Side-chain changes in a nanobody designed against a PilZ domain-containing protein

The target was a PilZ domain-containing protein from Microvirgula, with the sequence: MPFDRRRDRRLGRRLPVSLPARMETLDGDIDALCIDLGSDGLALRSDYVPRAGEHIVIAIQAPDVGGQPSAPLRVKAEVRRCNSVGGGLYEIGFRIVERHG

The starting binder was a nanobody, numbered sequentially along its chain: QVKLQESGGGLVQPGGSLRLSCASSVPIFDLFVMGWYRQAPGKQRELVAGIYVIGYTRYADSVKGRFTISRDDAKNTVFLQMNSLTTEDTAVYYCNAGRVTDGGFENYWGQGTQVTVSS

Predicted complex (target, then binder):
């Protein structure tokens, strides 16, 4: 088996969160929960099953500096993994490709 | 308890530059968002710039193109590079950090650093 010694991804530490999110897919908007954030990645919990390598715009609802409500954080992200976590739910891991802000 | 210490303020001529630093007592990766507010005499405190743990940045319209926020996780520090300063930028600049928890958003503020833009 060939080993991918470096998948050329930044595998940084992840900050656990619980933030409402929405995936804007070609098949429509899909609600999700953002469960962790990293410097170049994030994970969502959802009942959506993405295509491998799919690029999805993700809108994360989060407070601004100082805790004020603000526009969602919008990123374009590439699906890197999808694992069943039971109950018809999946944990979907992403690499961030663009930040729309 | 998160403690924030600003530095880098001072007196500068119009058109000049300053770099503000905000050092954190905890790893800044553990802080969901950090940024800068400023308050000029007789005015309300206003947001200047923010940077999220995912690297997402935001700026007030009045500073876009002139100010750059950045982070150095190894130094537990956030920076604000301020270029092309005008007298309208004179204010006390406050660092802010936010932590997202199940109980909500926790705010932490620095003591502030004075920036004065004057001939």
């Amino acid at each position: 088996m060939p080993f991918d010694r470096r998948r050329d991804r930044r595998l940084g530490r992840r900050l656990p969160v619980s933030l409402p999110a929405r995936m804007e897919t070609l098949d429509g908007d899909i609600d999700a929960l953002c469960i962790d954030l990293g410097s170049d990645g994030l994970a969502l919990r959802s009942d959506y099953v993405p295509r491998a390598g799919e690029h999805i715009v993700i809108a994360i609802q989060a407070p601004d500096v100082g805790g004020q409500p603000s526009a969602p954080l919008r990123v374009k992200a590439e699906v890197r993994r999808c694992n069943s976590v039971g109950g018809g739910l999946y944990e979907i891991g992403f690499r961030i490709v663009e930040r729309h802000g | 308890q998160v403690k924030l210490q600003e530095s880098g303020g001072g007196l500068v001529q119009p058109g000049g530059s300053l770099r503000l630093s905000c050092a954190s007592s905890v790893p800044i990766f553990d802080l969901f968002v950090m940024g800068w507010y400023r308050q000029a005499p007789g005015k309300q405190r206003e947001l200047v710039a923010g940077i999220y743990v995912i690297g997402y940045t935001r700026y007030a319209d009045s500073v876009k193109g002139r100010f750059t926020i950045s982070r150095d996780d190894a130094k537990n520090t956030v920076f604000l590079q301020m270029n092309s300063l005008t007298t309208e930028d004179t204010a006390v600049y406050y660092c802010n950090a936010g932590r997202v928890t199940d109980g909500g958003f926790e705010n932490y503020w620095g003591q502030g650093t004075q920036v004065t833009v004057s001939s």

All structures and binding outcomes described here were predicted by computation, and none was measured in an assay.

With the change F105A in CDR3, the binder was predicted to track the starting design closely, and that design remained the reference. Binder F105 had rested against target P63 and G67, whereas the alanine touched V65. Nearby, binder Y37 and L47 left target V65, while binder V33 and L47 met target Q68. This rearrangement along the target loop may have compensated for the missing ring.

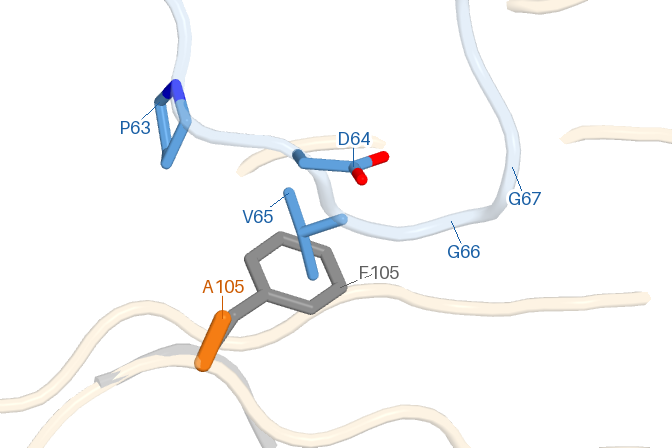
The F105A change, with the old side chain in gray, the new one in orange and target residues P63 to G67 in blue. Throughout, dashed lines are the polar contacts of just the one model drawn; a bond that most other predictions lack is treated as absent in the text.

The CDR1 change F29S was classed as reducing predicted affinity. The phenylalanine had lain across target R13, R14 and L15, but the serine reached only R13, to which it formed a hydrogen bond. That bond was apparently a poor exchange for a broad ring, which can cover both a leucine and the aliphatic stems of arginines.

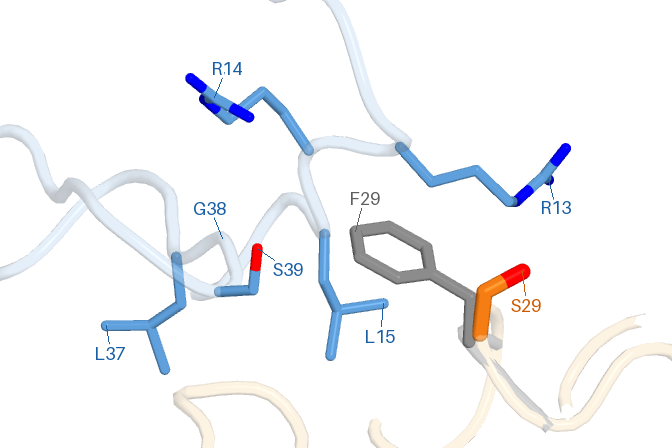
The F29S change beside target R13 to L15 and L37 to S39.

The G55F variant, altered in CDR2, was predicted to bind about as tightly as the reference and was not kept. The glycine had only grazed target R99, and the new ring settled against target S39. Binder F105 and W109 gained contact with target V65 and G66, respectively, while binder Y37 and L47 drew away from V65, so the gains and losses may have cancelled.

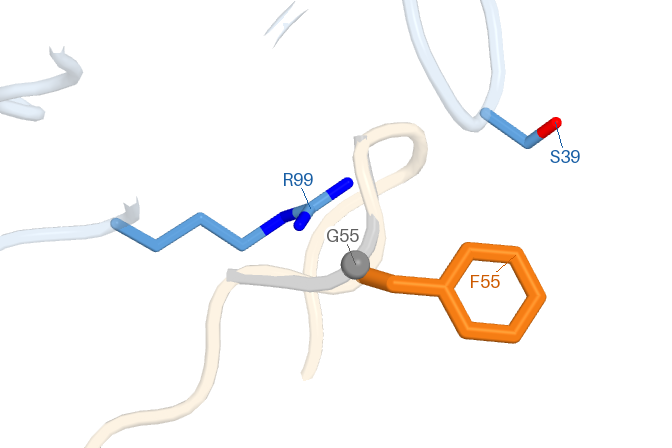
The G55F change with target S39 and R99.

Modelled engagement of the target by the G50M variant waned. This CDR2 glycine had scarcely reached target V65. The methionine pressed against that valine, but binder Y37 and L47 lost their packing with it, and binder Y52 lost its hydrogen bond to the backbone of target P63. Crowding was a possible cause, although the same losses had accompanied G55F without a net penalty.

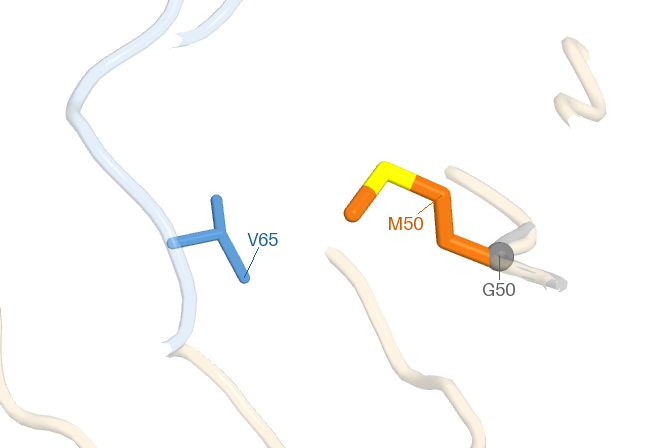
The G50M change next to target V65.

With V100F in CDR3, the binder was predicted to outbind the reference, and this variant became the new reference. The valine had only brushed target L19, whereas the phenylalanine spanned V17, L19 and P63. Binder N107 also gained a hydrogen bond to the backbone of target G67. The larger side chain probably helped by covering a nonpolar patch that valine was too short to bury.

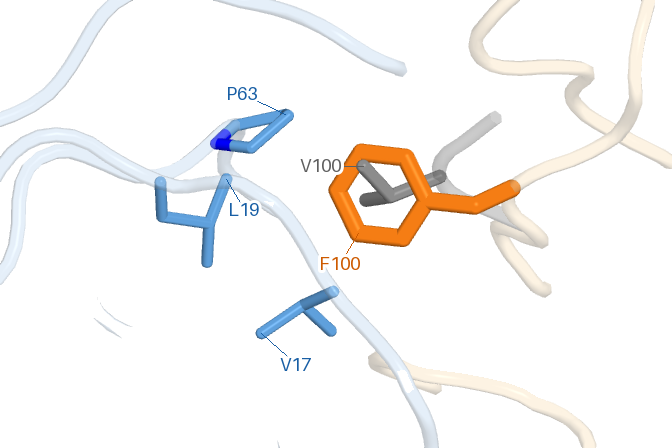
The V100F change among target V17, L19 and P63.

The CDR1 change D30E was classed as neutral for predicted affinity and was set aside. The aspartate had formed a salt bridge with target R13, while the longer glutamate gave this up and made only glancing contact with target L15. The bridge therefore seemed to contribute little, as is common for charge pairs that must compete with water.

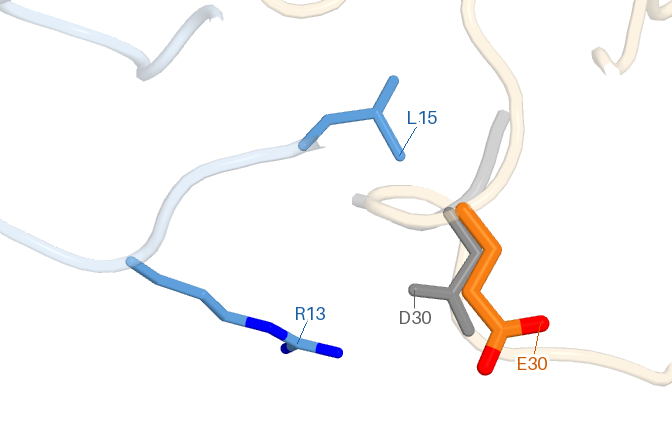
The D30E change with target R13 and L15.

The G98L variant was predicted to bind less tightly than the reference. This CDR3 glycine had made no consistent contact with the target. The leucine reached target P63, but binder F32 parted from target A62, and binder Y37 and L47 from target V65. Although other contacts formed, bulk here may have disturbed the seating of the target loop.

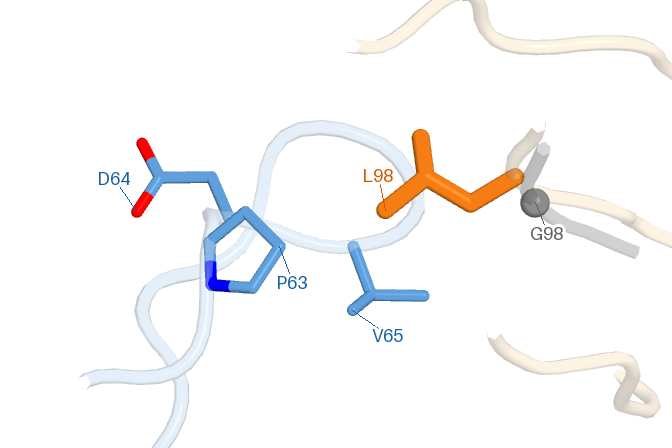
The G98L change beside target P63, D64 and V65.

When G55F was made again, now alongside V100F, modelled engagement of the target intensified, and the variant carrying both changes became the reference. As before, the ring met target S39 where glycine had only skimmed R99, and binder R58, F105 and W109 gained contact with target A71, V65 and G66, respectively. These gains matched those of the earlier G55F variant, so they did not explain the different outcome. The value of the change appeared to depend on the sequence into which it was introduced.

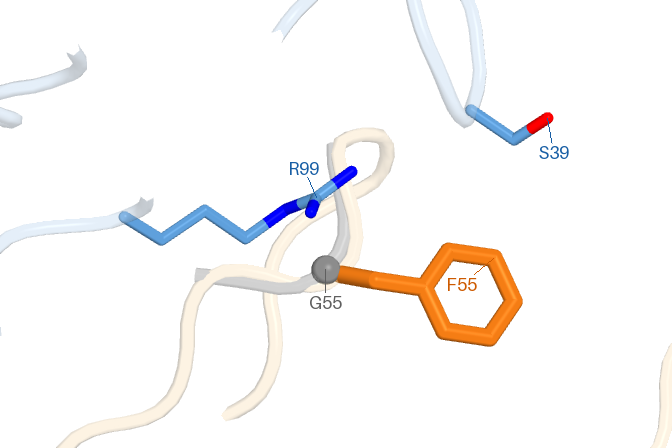
The G55F change, in the binder carrying V100F, with target S39 and R99.

With Y56Q in CDR2, the binder was expected to underperform the reference. The tyrosine had lain against target L73, R74, R99, H100 and G101 and formed a hydrogen bond to the H100 backbone. Glutamine preserved that bond but packed only against L73. The hydrogen bond was thus not sufficient, and the loss of nonpolar surface was the likelier source of the penalty.

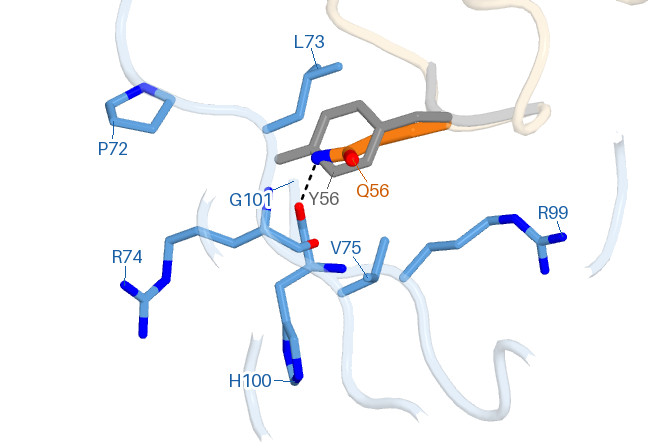
The Y56Q change between target P72 to V75 and R99 to G101.

The CDR2 change I54T was classed as greatly reducing predicted affinity. The isoleucine had nestled against L37 and I96 in the target's strands, with its backbone hydrogen-bonded to target R99. Threonine kept none of this and lay just within reach of target S39. Binder F29 also lost target R14, and binder F32 lost target L37. A smaller, polar side chain seemed to remove a hydrophobic anchor on which neighboring contacts depended.

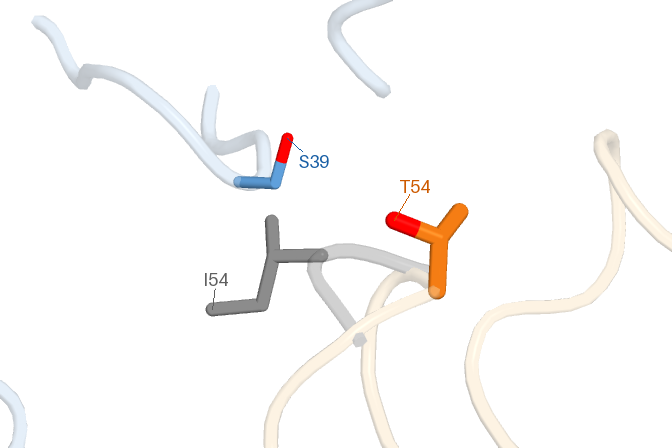
The I54T change near target S39, with the old binder superimposed on the new pose.

The Y56W variant was predicted to bind far less tightly than the reference. Tryptophan retained contact with target L73 and R99 and reached L37 and V75, but gave up the tyrosine's contacts with R74, H100 and G101, including the hydrogen bond. Hydrophobicity alone was evidently not enough. The indole may have been too large for the site, particularly as it extended to target L37, against which binder I54 already sat.

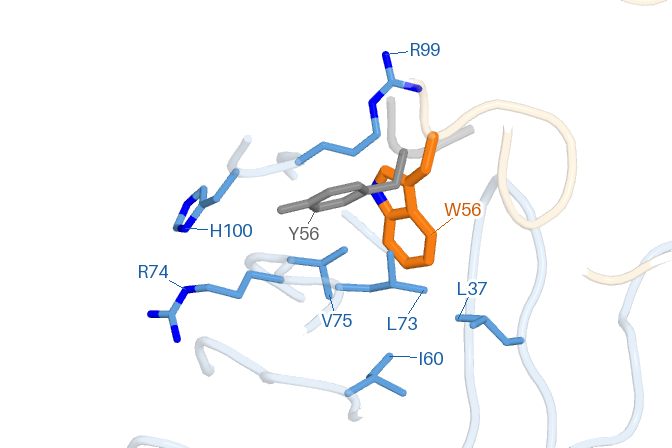
The Y56W change with target residues including L37, L73, V75 and R99.

Computed engagement of the target by the Y56K variant weakened. Of the tyrosine's packing partners, lysine kept only target L73, and it exchanged the hydrogen bond to the H100 backbone for bonds to the backbones of R74 and R99. Binder F32 and I54 also gained contact with target L73. As with glutamine, polar bonding seemed unable to replace nonpolar coverage, and a positive charge near the target's arginines may have added to the cost.

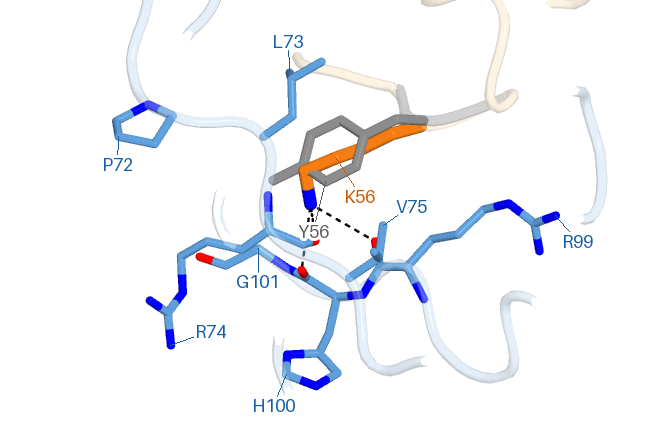
The Y56K change with target residues including L73, R74, R99 and H100.

With F105M in CDR3, the binder was predicted to fall short of the reference. The phenylalanine now contacted target P63 and V65, and methionine held only P63. Since alanine had been tolerated here in the starting design, the ring was not a general requirement. Contact with target V65, which the alanine had made and the methionine lacked, may have mattered, although the differing backgrounds left this uncertain.

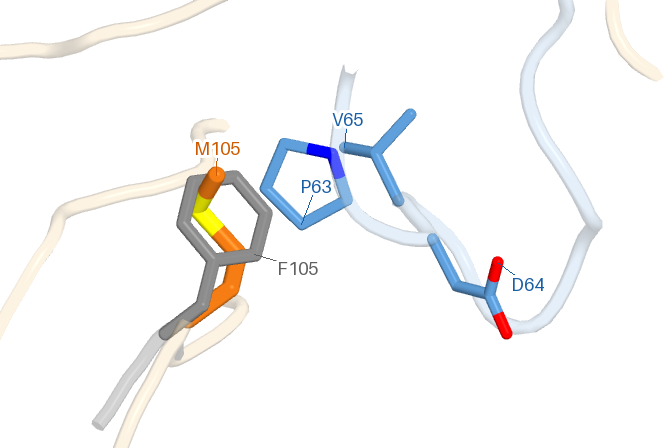
The F105M change beside target P63, D64 and V65.

The CDR2 change F55M was classed as neutral for computed affinity, and the reference stood. Methionine leaned on target S39 as phenylalanine had. Binder Y37 and L47 regained target V65 while binder F105 lost it, and binder Y52 recovered its hydrogen bond to the backbone of target P63. An aromatic ring did not appear necessary at position 55.

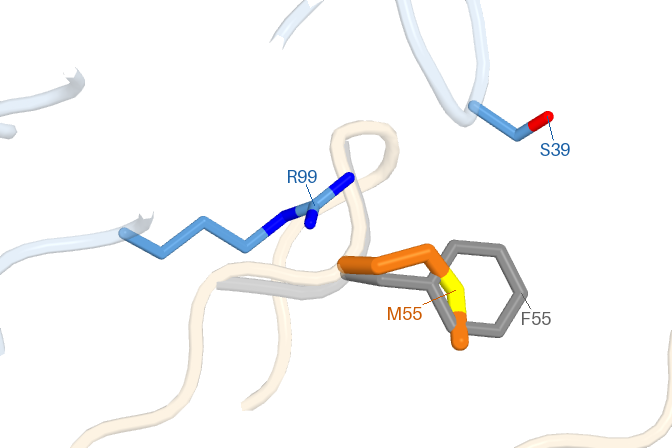
The F55M change with target S39 and R99.

The F55Y variant was likewise predicted to bind about as tightly as the reference and was not adopted. Tyrosine maintained the contact with target S39, and its hydroxyl gained no hydrogen bond to the target. The contacts around target V65 shifted much as they had with methionine, suggesting that several large side chains could serve comparably.

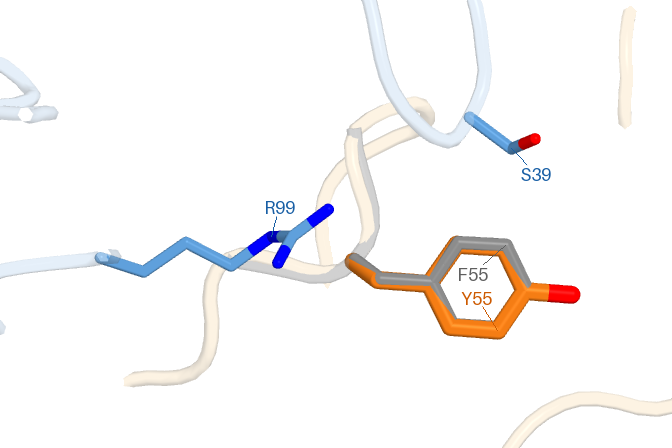
The F55Y change with target S39 and R99.

Modelled engagement of the target by the Y56L variant strengthened, and it became the reference. Leucine kept the tyrosine's contacts with target L73, R99 and G101, while giving up R74, H100 and the hydrogen bond. Binder F32 and I54 closed onto target L73, but they had also done so with lysine, so this alone could not account for the gain. Taken together, the changes at position 56 suggested a preference for a compact, nonpolar side chain.

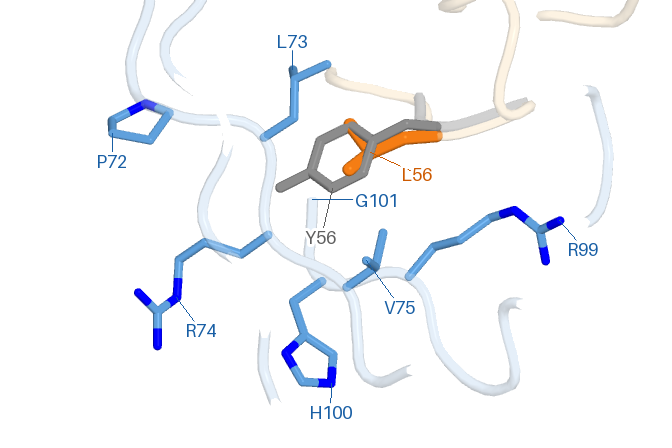
The Y56L change with target residues including L73, R99 and G101.

With I54A in CDR2, the binder was predicted to fall far below the reference. Alanine retained the backbone hydrogen bond to target R99 and still touched L37, but no longer reached L73 or I96. Because alanine adds no polar group, this result implied that the earlier penalty for threonine was not due to polarity alone. The site appeared to need the hydrophobic volume of isoleucine.

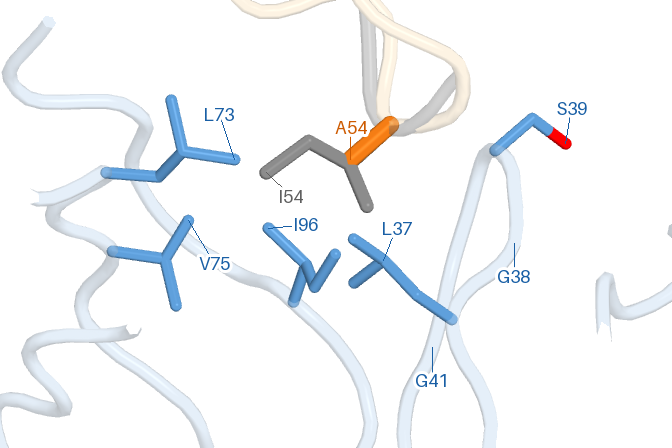
The I54A change with target residues including L37, L73, V75 and I96.

The best design overall carried V100F, G55F and Y56L and was predicted to bind far better than the starting nanobody, with a confidently modelled interface. Its sequence was: QVKLQESGGGLVQPGGSLRLSCASSVPIFDLFVMGWYRQAPGKQRELVAGIYVIFLTRYADSVKGRFTISRDDAKNTVFLQMNSLTTEDTAVYYCNAGRFTDGGFENYWGQGTQVTVSS

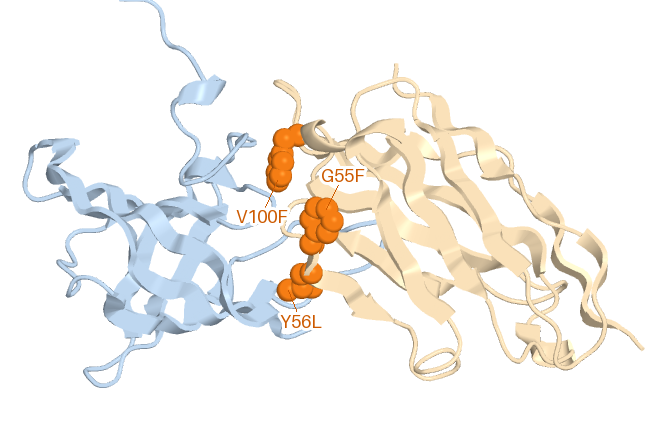
The whole final complex, with the target in pale blue, the binder in pale orange and the side chains changed by G55F, Y56L and V100F as orange spheres.

For this target, the predictions favored nonpolar side chains sized to their sites. In CDR2, binder I54, seated against target L37, L73 and I96, tolerated neither replacement tried. Beside it, leucine was the best residue tried at position 56, against target L73, R99 and G101, while phenylalanine, methionine and tyrosine served similarly at position 55, against target S39. Phenylalanine was preferred to serine at binder position 29, over target R13 to L15, and to valine at binder position 100, over target V17, L19 and P63. Once V100F and G55F were present, it was also preferred to methionine at position 105. Binder F32, V53 and R58 contacted the target in both the starting and final designs but were never varied, so their importance remained untested.

The predictions disfavored smaller residues at binder position 54, glutamine, lysine or the bulky tryptophan at 56, and the large side chains tried in place of G50 and G98, near the target loop from P63 to V65. The salt bridge of binder D30 and the hydrogen bond of binder Y56 could each be given up without a net predicted loss. Overall, the predictions favored covering the target's hydrophobic patches closely, and leaving room for its loop, over adding polar contacts.